# Fitting a nanobody to a DUF1814 protein

An exposed patch of leucines and valines poses a chemical problem: a binder must displace water from nonpolar side chains while accommodating the polar groups around them. Here the patch belongs to a DUF1814-containing protein from Pseudomonadota, possibly a single domain of it, and the binder is a nanobody. All structures and binding outcomes are computed estimates, not measurements.

Target: MAFRDTYRKQVALLVRVLPLIAEESCFALKGGTAINLFVRDMPRLSVAIDLTYAPVAPRAESLAAIDAAMKRIMARIQKAIPDAKINQAGSEGAITRLIVRQGGVQTKIEVTPVLRGCV

Starting nanobody: QVQLVESGGGLVQPGGSLRLSCAASGFGFSFPLMGWYRQAPGKQRELVARFLFNIGAEYADSVKGRFTISGDNAKNTVYLQMNSLKPEDTAVYYCNALAFSTVPGLGGGTYWGQGTQVTVSS

Backbone model:
């Protein structure tokens, strides 16, 4: 498989996944306007969508809301891309990372609860 | 609030070219995914091209090689260069943008422009 075909598949996966994440109003893009693209090993490309939990709330409530939002995102992805494989990871009982794989490419979705309250 | 401003439509002969632009604005939002859909009379709206800033683009098969989407991230603006236009490209072209919140307490979503007419006729 040529590098350009892998890149096209990566872009296609991102375009399908990103809108499903954006439906969750409690998440914001970490660090502004860019999605991070990581090139690890050629021809493999990995993309990370780094999110922060935007509401100002106690940690336990924030983790519960993050977990619920990530489960909704996972359900939307599974419905929209039935052949995708999703691995989840987290801490303190909340899902904070999803790795979505389809067609030899992957996208990582990761949430950090730390940036709330910025002025 | 999010606003999308489209321009560049018009009447052109077959084989001609047009360049569409769409600028997105809204305090507290970024627009990582923008693009165009089109709708001809009596047909459903279909994707033409989408642009992921800093990543890449996706095109409908019917426009590959003829249309090029590009962007200016500083202006939250995408451009669609349409070359070798055919009568079947005649449609209303709608800008579409995905707004992502960049500040606490805001939600994002998908927004549509008002549309700009492209007519390809002798």
């Amino acid at each position: 498989m040529a590098f350009r075909d892998t890149y096209r598949k990566q872009v296609a996966l991102l375009v399908r996944v990103l809108p499903l994440i954006a439906e969750e109003s409690c998440f914001a893009l970490k660090g502004g306007t860019a999605i991070n693209l990581f090139v690890r090993d050629m021809p493999r490309l990995s993309v990370a969508i780094d999110l922060t939990y935007a509401p100002v709330a106690p940690r336990a409530e924030s983790l519960a809301a993050i977990d619920a939002a990530m489960k909704r995102i996972m359900a939307r992805i599974q419905k929209a891309i039935p052949d995708a494989k999703i691995n989840q990871a987290g801490s303190e009982g909340a899902i904070t990372r999803l790795i979505v794989r389809q067609g030899g490419v992957q996208t990582k979705i990761e949430v950090t609860p730390v940036l709330r309250g910025c002025v | 609030q999010v606003q999308l401003v489209e321009s560049g439509g018009g009447l052109v002969q077959p084989g001609g070219s047009l360049r569409l632009s769409c600028a997105a604005s809204g305090f507290g939002f970024s627009f990582p995914l923008m693009g165009w859909y089109r709708q001809a009379p009596g047909k459903q709206r279909e994707l033409v091209a989408r642009f992921l800033f800093n990543i890449g683009a996706e095109y409908a098969d019917s426009v590959k090689g003829r249309f090029t989407i590009s962007g200016d991230n500083a202006k939250n603006t995408v451009y669609l260069q349409m070359n070798s236009l055919k009568p079947e490209d005649t449609a209303v072209y709608y800008c579409n943008a995905l707004a992502f919140s960049t500040v606490p307490g805001l939600g994002g979503g998908t927004y549509w422009g008002q549309g700009t007419q492209v007519t390809v006729s002798s």

Numbering runs sequentially along each chain, without an antibody scheme. Each candidate alters the working design, the best nanobody so far, and is compared with it.

## 1. Positions 52, 58 and 103

This candidate combines leucine 52 to tyrosine, glutamate 58 to lysine and valine 103 to glycine. In CDR2, Leu52 packs against target Leu14 and Val15, while Glu58 grazes target Ala12 and Val15. Val103, in CDR3, brushes target Ala28 and Ala54.

The predicted outcome is a loss, so the starting design stays. Tyr52 meets target Val11 and Val15 but leaves Leu14, Lys58 finds no steady partner, and Gly103 makes only glancing contact. Ring bulk or charge reversal could be responsible.

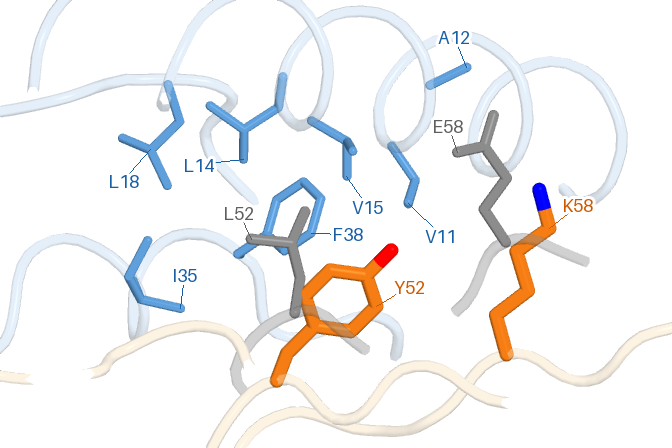
Leucine 52 to tyrosine and glutamate 58 to lysine, with old side chains gray, new ones orange and target residues, including Val11, Leu14 and Val15, blue. Here and below, any dashes link polar atoms that lie close in one sampled model; some don't hold up in repeat predictions, and the text doesn't count them.

## 2. Position 33

The substitution is leucine 33 to isoleucine in CDR1, where the leucine rests on target Val15 and Pro19.

Predicted binding improves, and Ile33 enters the working design. It keeps target Val15 and trades Pro19 for Leu18, while nanobody Gly105 gains a backbone hydrogen bond with target Ser25. Some other contacts lapse, but earlier branching of the side chain may suit this helix better.

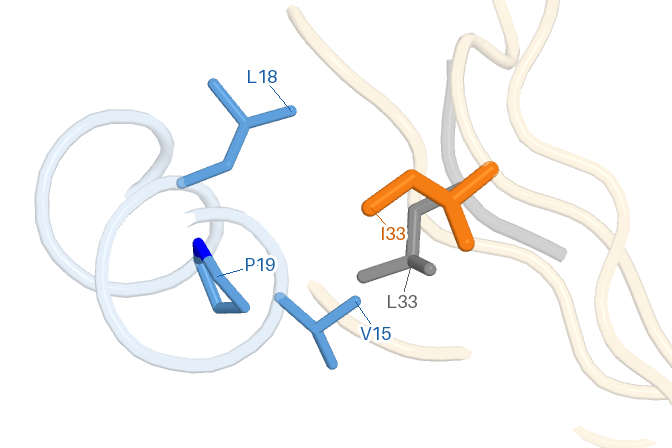
Leucine 33 to isoleucine beside target Val15, Leu18 and Pro19.

## 3. Positions 101 and 106

CDR3 receives serine 101 to glycine and leucine 106 to arginine. Ser101 lightly touches target Phe27, Ala28 and Leu29, and Leu106 grazes target Ser25.

The modelled change in binding is an increase, and both substitutions are kept. The new residues make the same faint contacts, leaving the gain unexplained and the credit undivided.

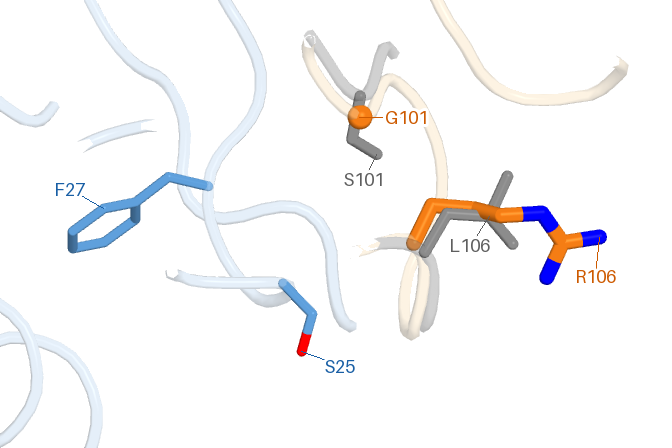
Serine 101 to glycine and leucine 106 to arginine near target Ser25 and Phe27.

## 4. Position 30

Next comes serine 30 to threonine in CDR1. The serine lies against target Gly32 and hydrogen-bonds to its backbone.

The computed verdict is neutral, and serine stays. Threonine loses the packing but preserves the hydrogen bond, probably because it also carries a hydroxyl.

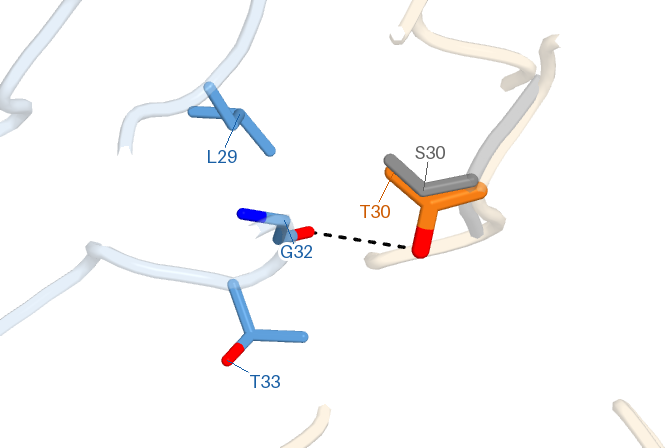
Serine 30 to threonine with target Leu29, Gly32 and Thr33.

## 5. Positions 32 and 107

Proline 32 to lysine in CDR1 accompanies glycine 107 to tyrosine in CDR3. Pro32 nestles against target Leu18, Leu29 and Ile35, whereas Gly107 skims target Ala22, Glu23 and Ser25.

This candidate is predicted to bind far worse and is dropped. The nanobody shifts on the target, Lys32 has no lasting contact, and Tyr107 reaches target Pro55. A charge probably suits proline's nonpolar niche poorly, although the tyrosine may also contribute.

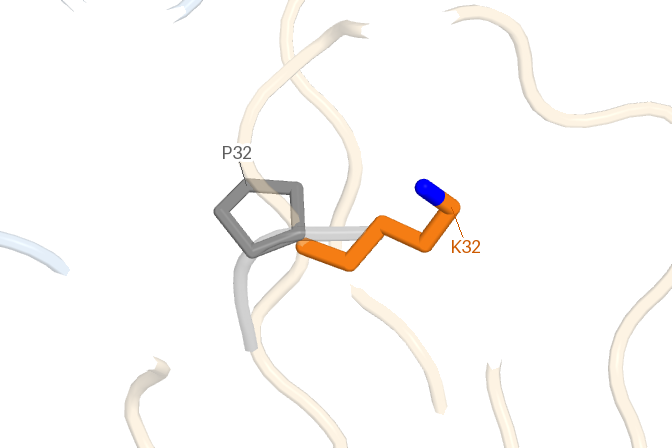
Proline 32 to lysine, with the old binder overlaid on the new pose and no target residue close enough to draw.

## 6. Position 52

Here the change is leucine 52 to arginine. The leucine now sits on target Val11 and Leu14.

The modelled interaction weakens sharply, and leucine stays. Arg52 retains only target Val11, and nanobody Pro32 and Ile33 lose contact with target Leu18 and Val15, respectively. A long, charged side chain seems to disrupt packing along this hydrophobic helix face.

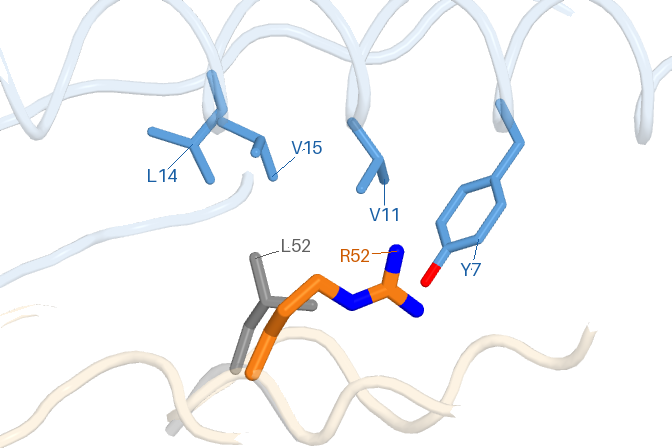
Leucine 52 to arginine with target Tyr7, Val11, Leu14 and Val15.

## 7. Position 105

Glycine 105 to serine alters a CDR3 residue whose backbone hydrogen-bonds to that of target Ser25.

The predicted outcome is a wash, so glycine remains. Ser105 loses the bond and merely brushes its former partner, suggesting that this bond contributes little.

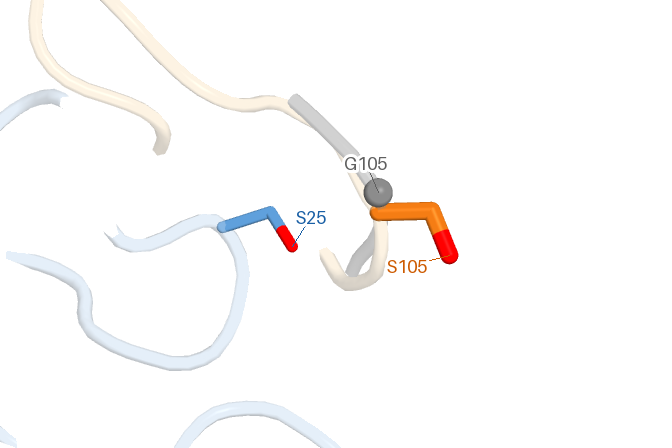
Glycine 105 to serine beside target Ser25.

## 8. Position 100

The substitution is phenylalanine 100 to leucine in CDR3. The ring lies among target Leu18, Ile21, Ala22, Ala28, Leu29 and Leu51.

Predicted binding declines, and phenylalanine stays. Leu100 reaches only target Ala22 and Leu29, and nanobody Pro32 loses target Leu18 and Leu29. Leucine is apparently too small for this pocket, and a new backbone bond between nanobody Gly101 and target Leu29 does not compensate.

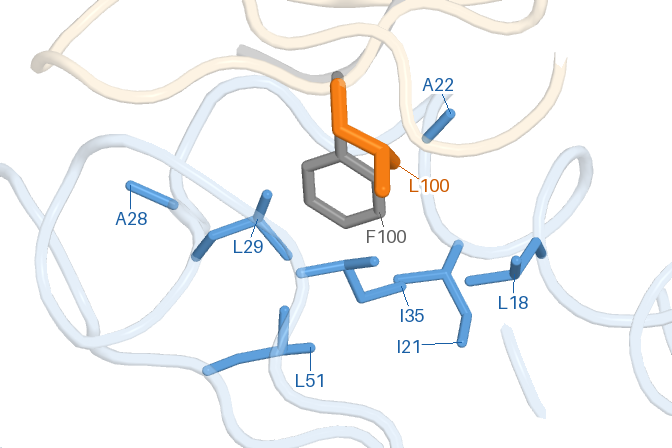
Phenylalanine 100 to leucine among target Leu18, Ile21, Ala22, Leu29 and Leu51.

## 9. Position 53

Phenylalanine 53 to tyrosine adds a hydroxyl to a CDR2 ring that only grazes target Ile35.

Computed binding shows essentially no change, and the substitution is not kept. Tyr53 has no steady contact, and nanobody Asn54 loses its hydrogen bond to the backbone of target Thr33. This edge of the interface appears forgiving.

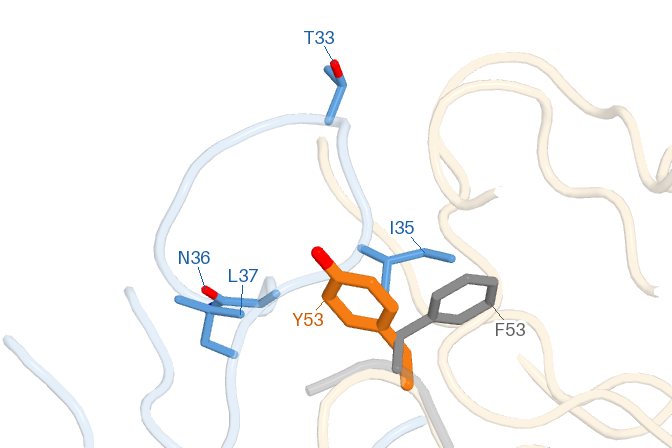
Phenylalanine 53 to tyrosine near target Thr33, Ile35, Asn36 and Leu37.

## 10. Position 101

Glycine 101 to leucine adds bulk where the nanobody skims target Phe27, Ala28 and Leu29.

The predicted effect is neutral, so glycine stays. Leu101 packs against target Ser25 and Ala28 and forms a backbone bond with Leu29. However, nanobody Pro104 leaves target Pro55 and Gly105 loses its bond to target Ser25, so gains and losses may cancel.

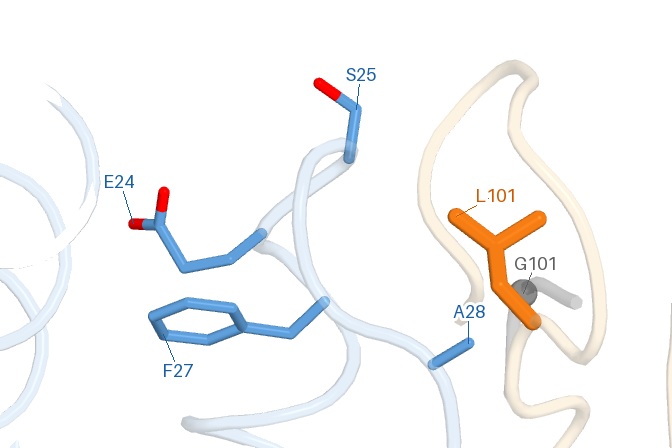
Glycine 101 to leucine beside target Glu24, Ser25, Phe27 and Ala28.

## 11. Positions 53 and 54

This candidate pairs phenylalanine 53 to tyrosine with asparagine 54 to arginine. Phe53 brushes target Ile35, and Asn54 hydrogen-bonds to the backbone of target Thr33.

It is expected to bind about equally well, and neither substitution is kept. Tyr53 now rests on target Thr33, while Arg54 only grazes Thr33 and Ile35. The asparagine's bond again seems dispensable.

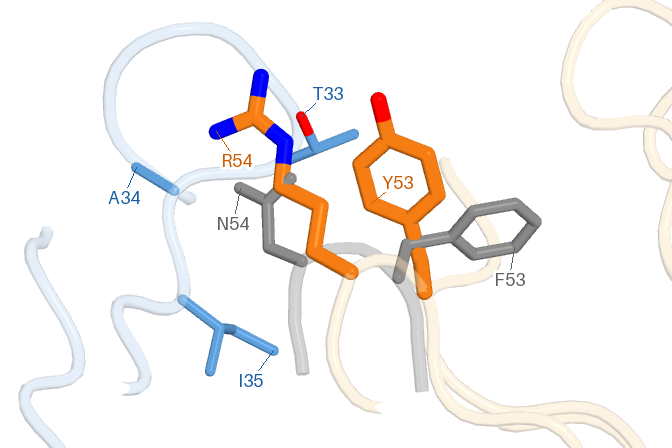
Phenylalanine 53 to tyrosine and asparagine 54 to arginine near target Thr33, Ala34 and Ile35.

## 12. Positions 30, 58 and 103

The substitutions are serine 30 to threonine, glutamate 58 to aspartate and valine 103 to glycine. Ser30 hydrogen-bonds to target Gly32, Glu58 now packs against target Val11, and Val103 brushes target Ser25 and Ala54.

The modelled interaction strengthens, and all three join the working design. Thr30 loses the hydrogen bond, Asp58 keeps target Val11, and Gly103 remains peripheral, so contacts offer no clear explanation. Thr30 alone was neutral, which hints at the shorter acid, a more flexible CDR3 or the combination.

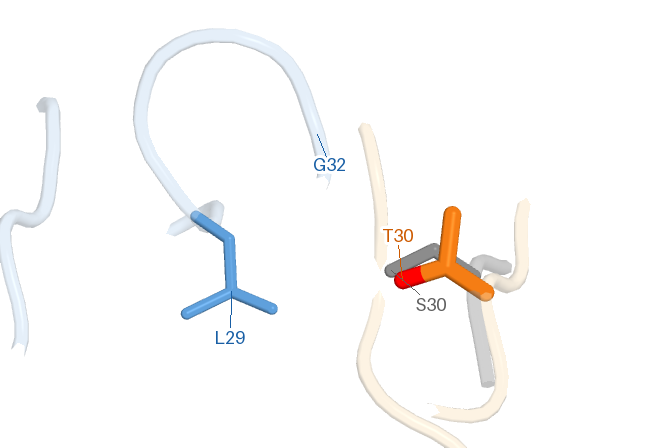
Serine 30 to threonine beside target Leu29 and Gly32.

## 13. Positions 52, 59 and 100

This candidate combines leucine 52 to asparagine, tyrosine 59 to arginine and phenylalanine 100 to tyrosine. Leu52 covers target Val11 and Leu14, Tyr59 in CDR2 grazes target Arg8, and Phe100 fills its pocket.

The predicted outcome is a large loss, and the candidate is dropped. Its placement is too uncertain to assign contacts. Polar groups at two hydrophobic sites and a positive charge near target Arg8 are all plausible, inseparable causes.

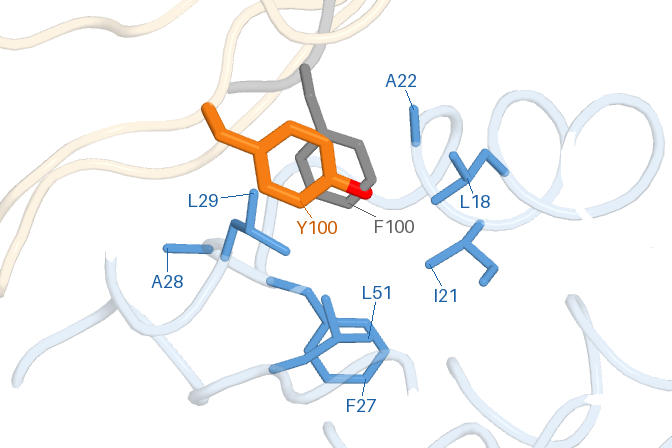
Phenylalanine 100 to tyrosine among target Leu18, Ile21, Phe27, Leu29 and Leu51.

## 14. Position 28

Glycine 28 to threonine changes a CDR1 residue with no steady target contact.

Predicted binding declines steeply, and glycine stays. Thr28 makes no steady contact either. Nanobody Ile55 loses target Asn36 and Gly105 its bond to target Ser25, but both losses also occur in neutral candidates. Perhaps CDR1 needs a backbone conformation that glycine adopts more easily.

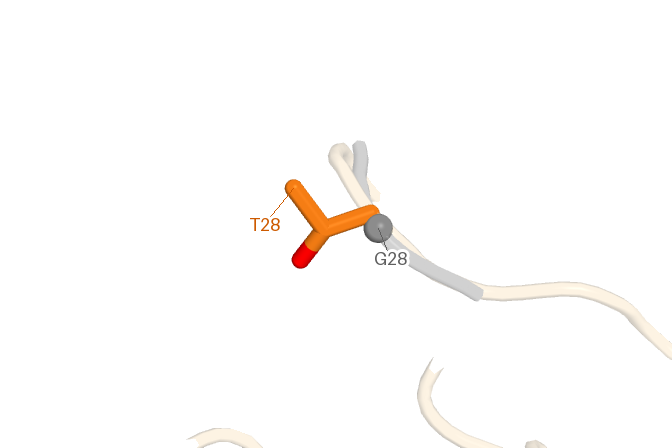
Glycine 28 to threonine, with no target residue close enough to draw.

## 15. Position 106

The substitution is arginine 106 to tryptophan, where the arginine lightly touches target Ser25.

The computed change in binding is a decrease, so arginine remains. Trp106 gains no packing, nanobody Pro104 leaves target Ala54 and Pro55, and Gly105 loses its backbone bond. A bulky hydrophobic ring may unsettle this loop.

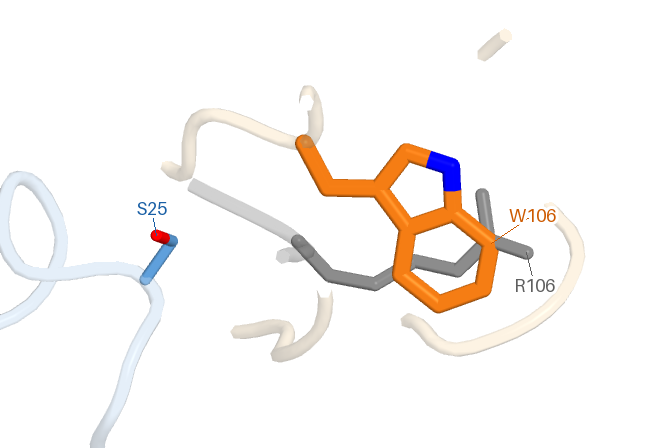
Arginine 106 to tryptophan beside target Ser25.

## 16. Position 104

Proline 104 to alanine removes a CDR3 ring that rests on target Ala54 and Pro55.

The predicted verdict is neutral, and proline stays. Ala104 makes no steady contact, and nanobody Gly105 again loses its bond. These contacts seem expendable, so their loss alone probably does not explain the Trp106 result.

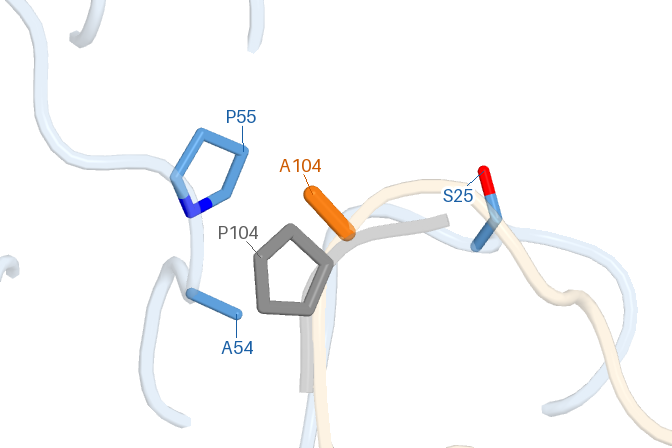
Proline 104 to alanine near target Ser25, Ala54 and Pro55.

## What the predictions favor

The best design is candidate 12, which carries Thr30, Ile33, Asp58, Gly101, Gly103 and Arg106. It is predicted to bind far better than the starting nanobody, with a confidently modelled interface.

Final nanobody: QVQLVESGGGLVQPGGSLRLSCAASGFGFTFPIMGWYRQAPGKQRELVARFLFNIGADYADSVKGRFTISGDNAKNTVYLQMNSLKPEDTAVYYCNALAFGTGPGRGGGTYWGQGTQVTVSS

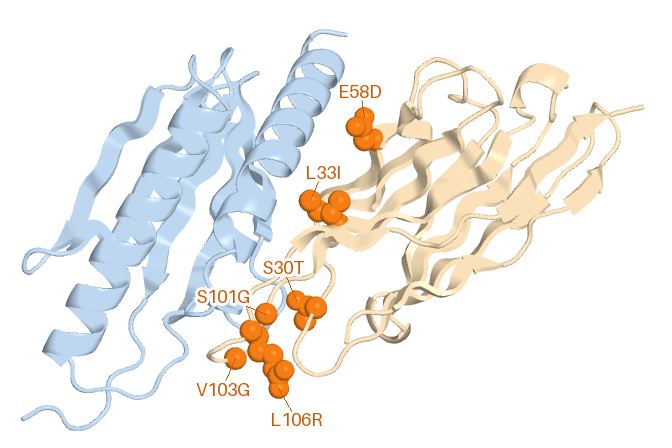
The whole final complex, with the target pale blue, the nanobody pale orange and side chains that differ from the start as orange spheres.

The predictions favor a closely fitted hydrophobic core. Nanobody position 100 prefers phenylalanine to leucine in the pocket around target Leu18, Ile21, Leu29 and Leu51. Position 33 prefers isoleucine against target Val15 and Leu18, and position 52 suits leucine against target Val11 and Leu14. Pro32 appears worth keeping, though it was replaced only alongside another substitution. Nanobody Ile55, Leu98 and a salt bridge from Asp61 to target Arg8 also contribute contacts but are untested.

Around this core, nanobody positions 53, 54, 101, 104 and 105 tolerate the substitutions tried, and extra contact there brings no automatic gain. The models favor keeping glycine at 28 and, tentatively, an acid at 58. They argue against tryptophan at 106, a smaller side chain at 100, and charged or polar groups in the hydrophobic core.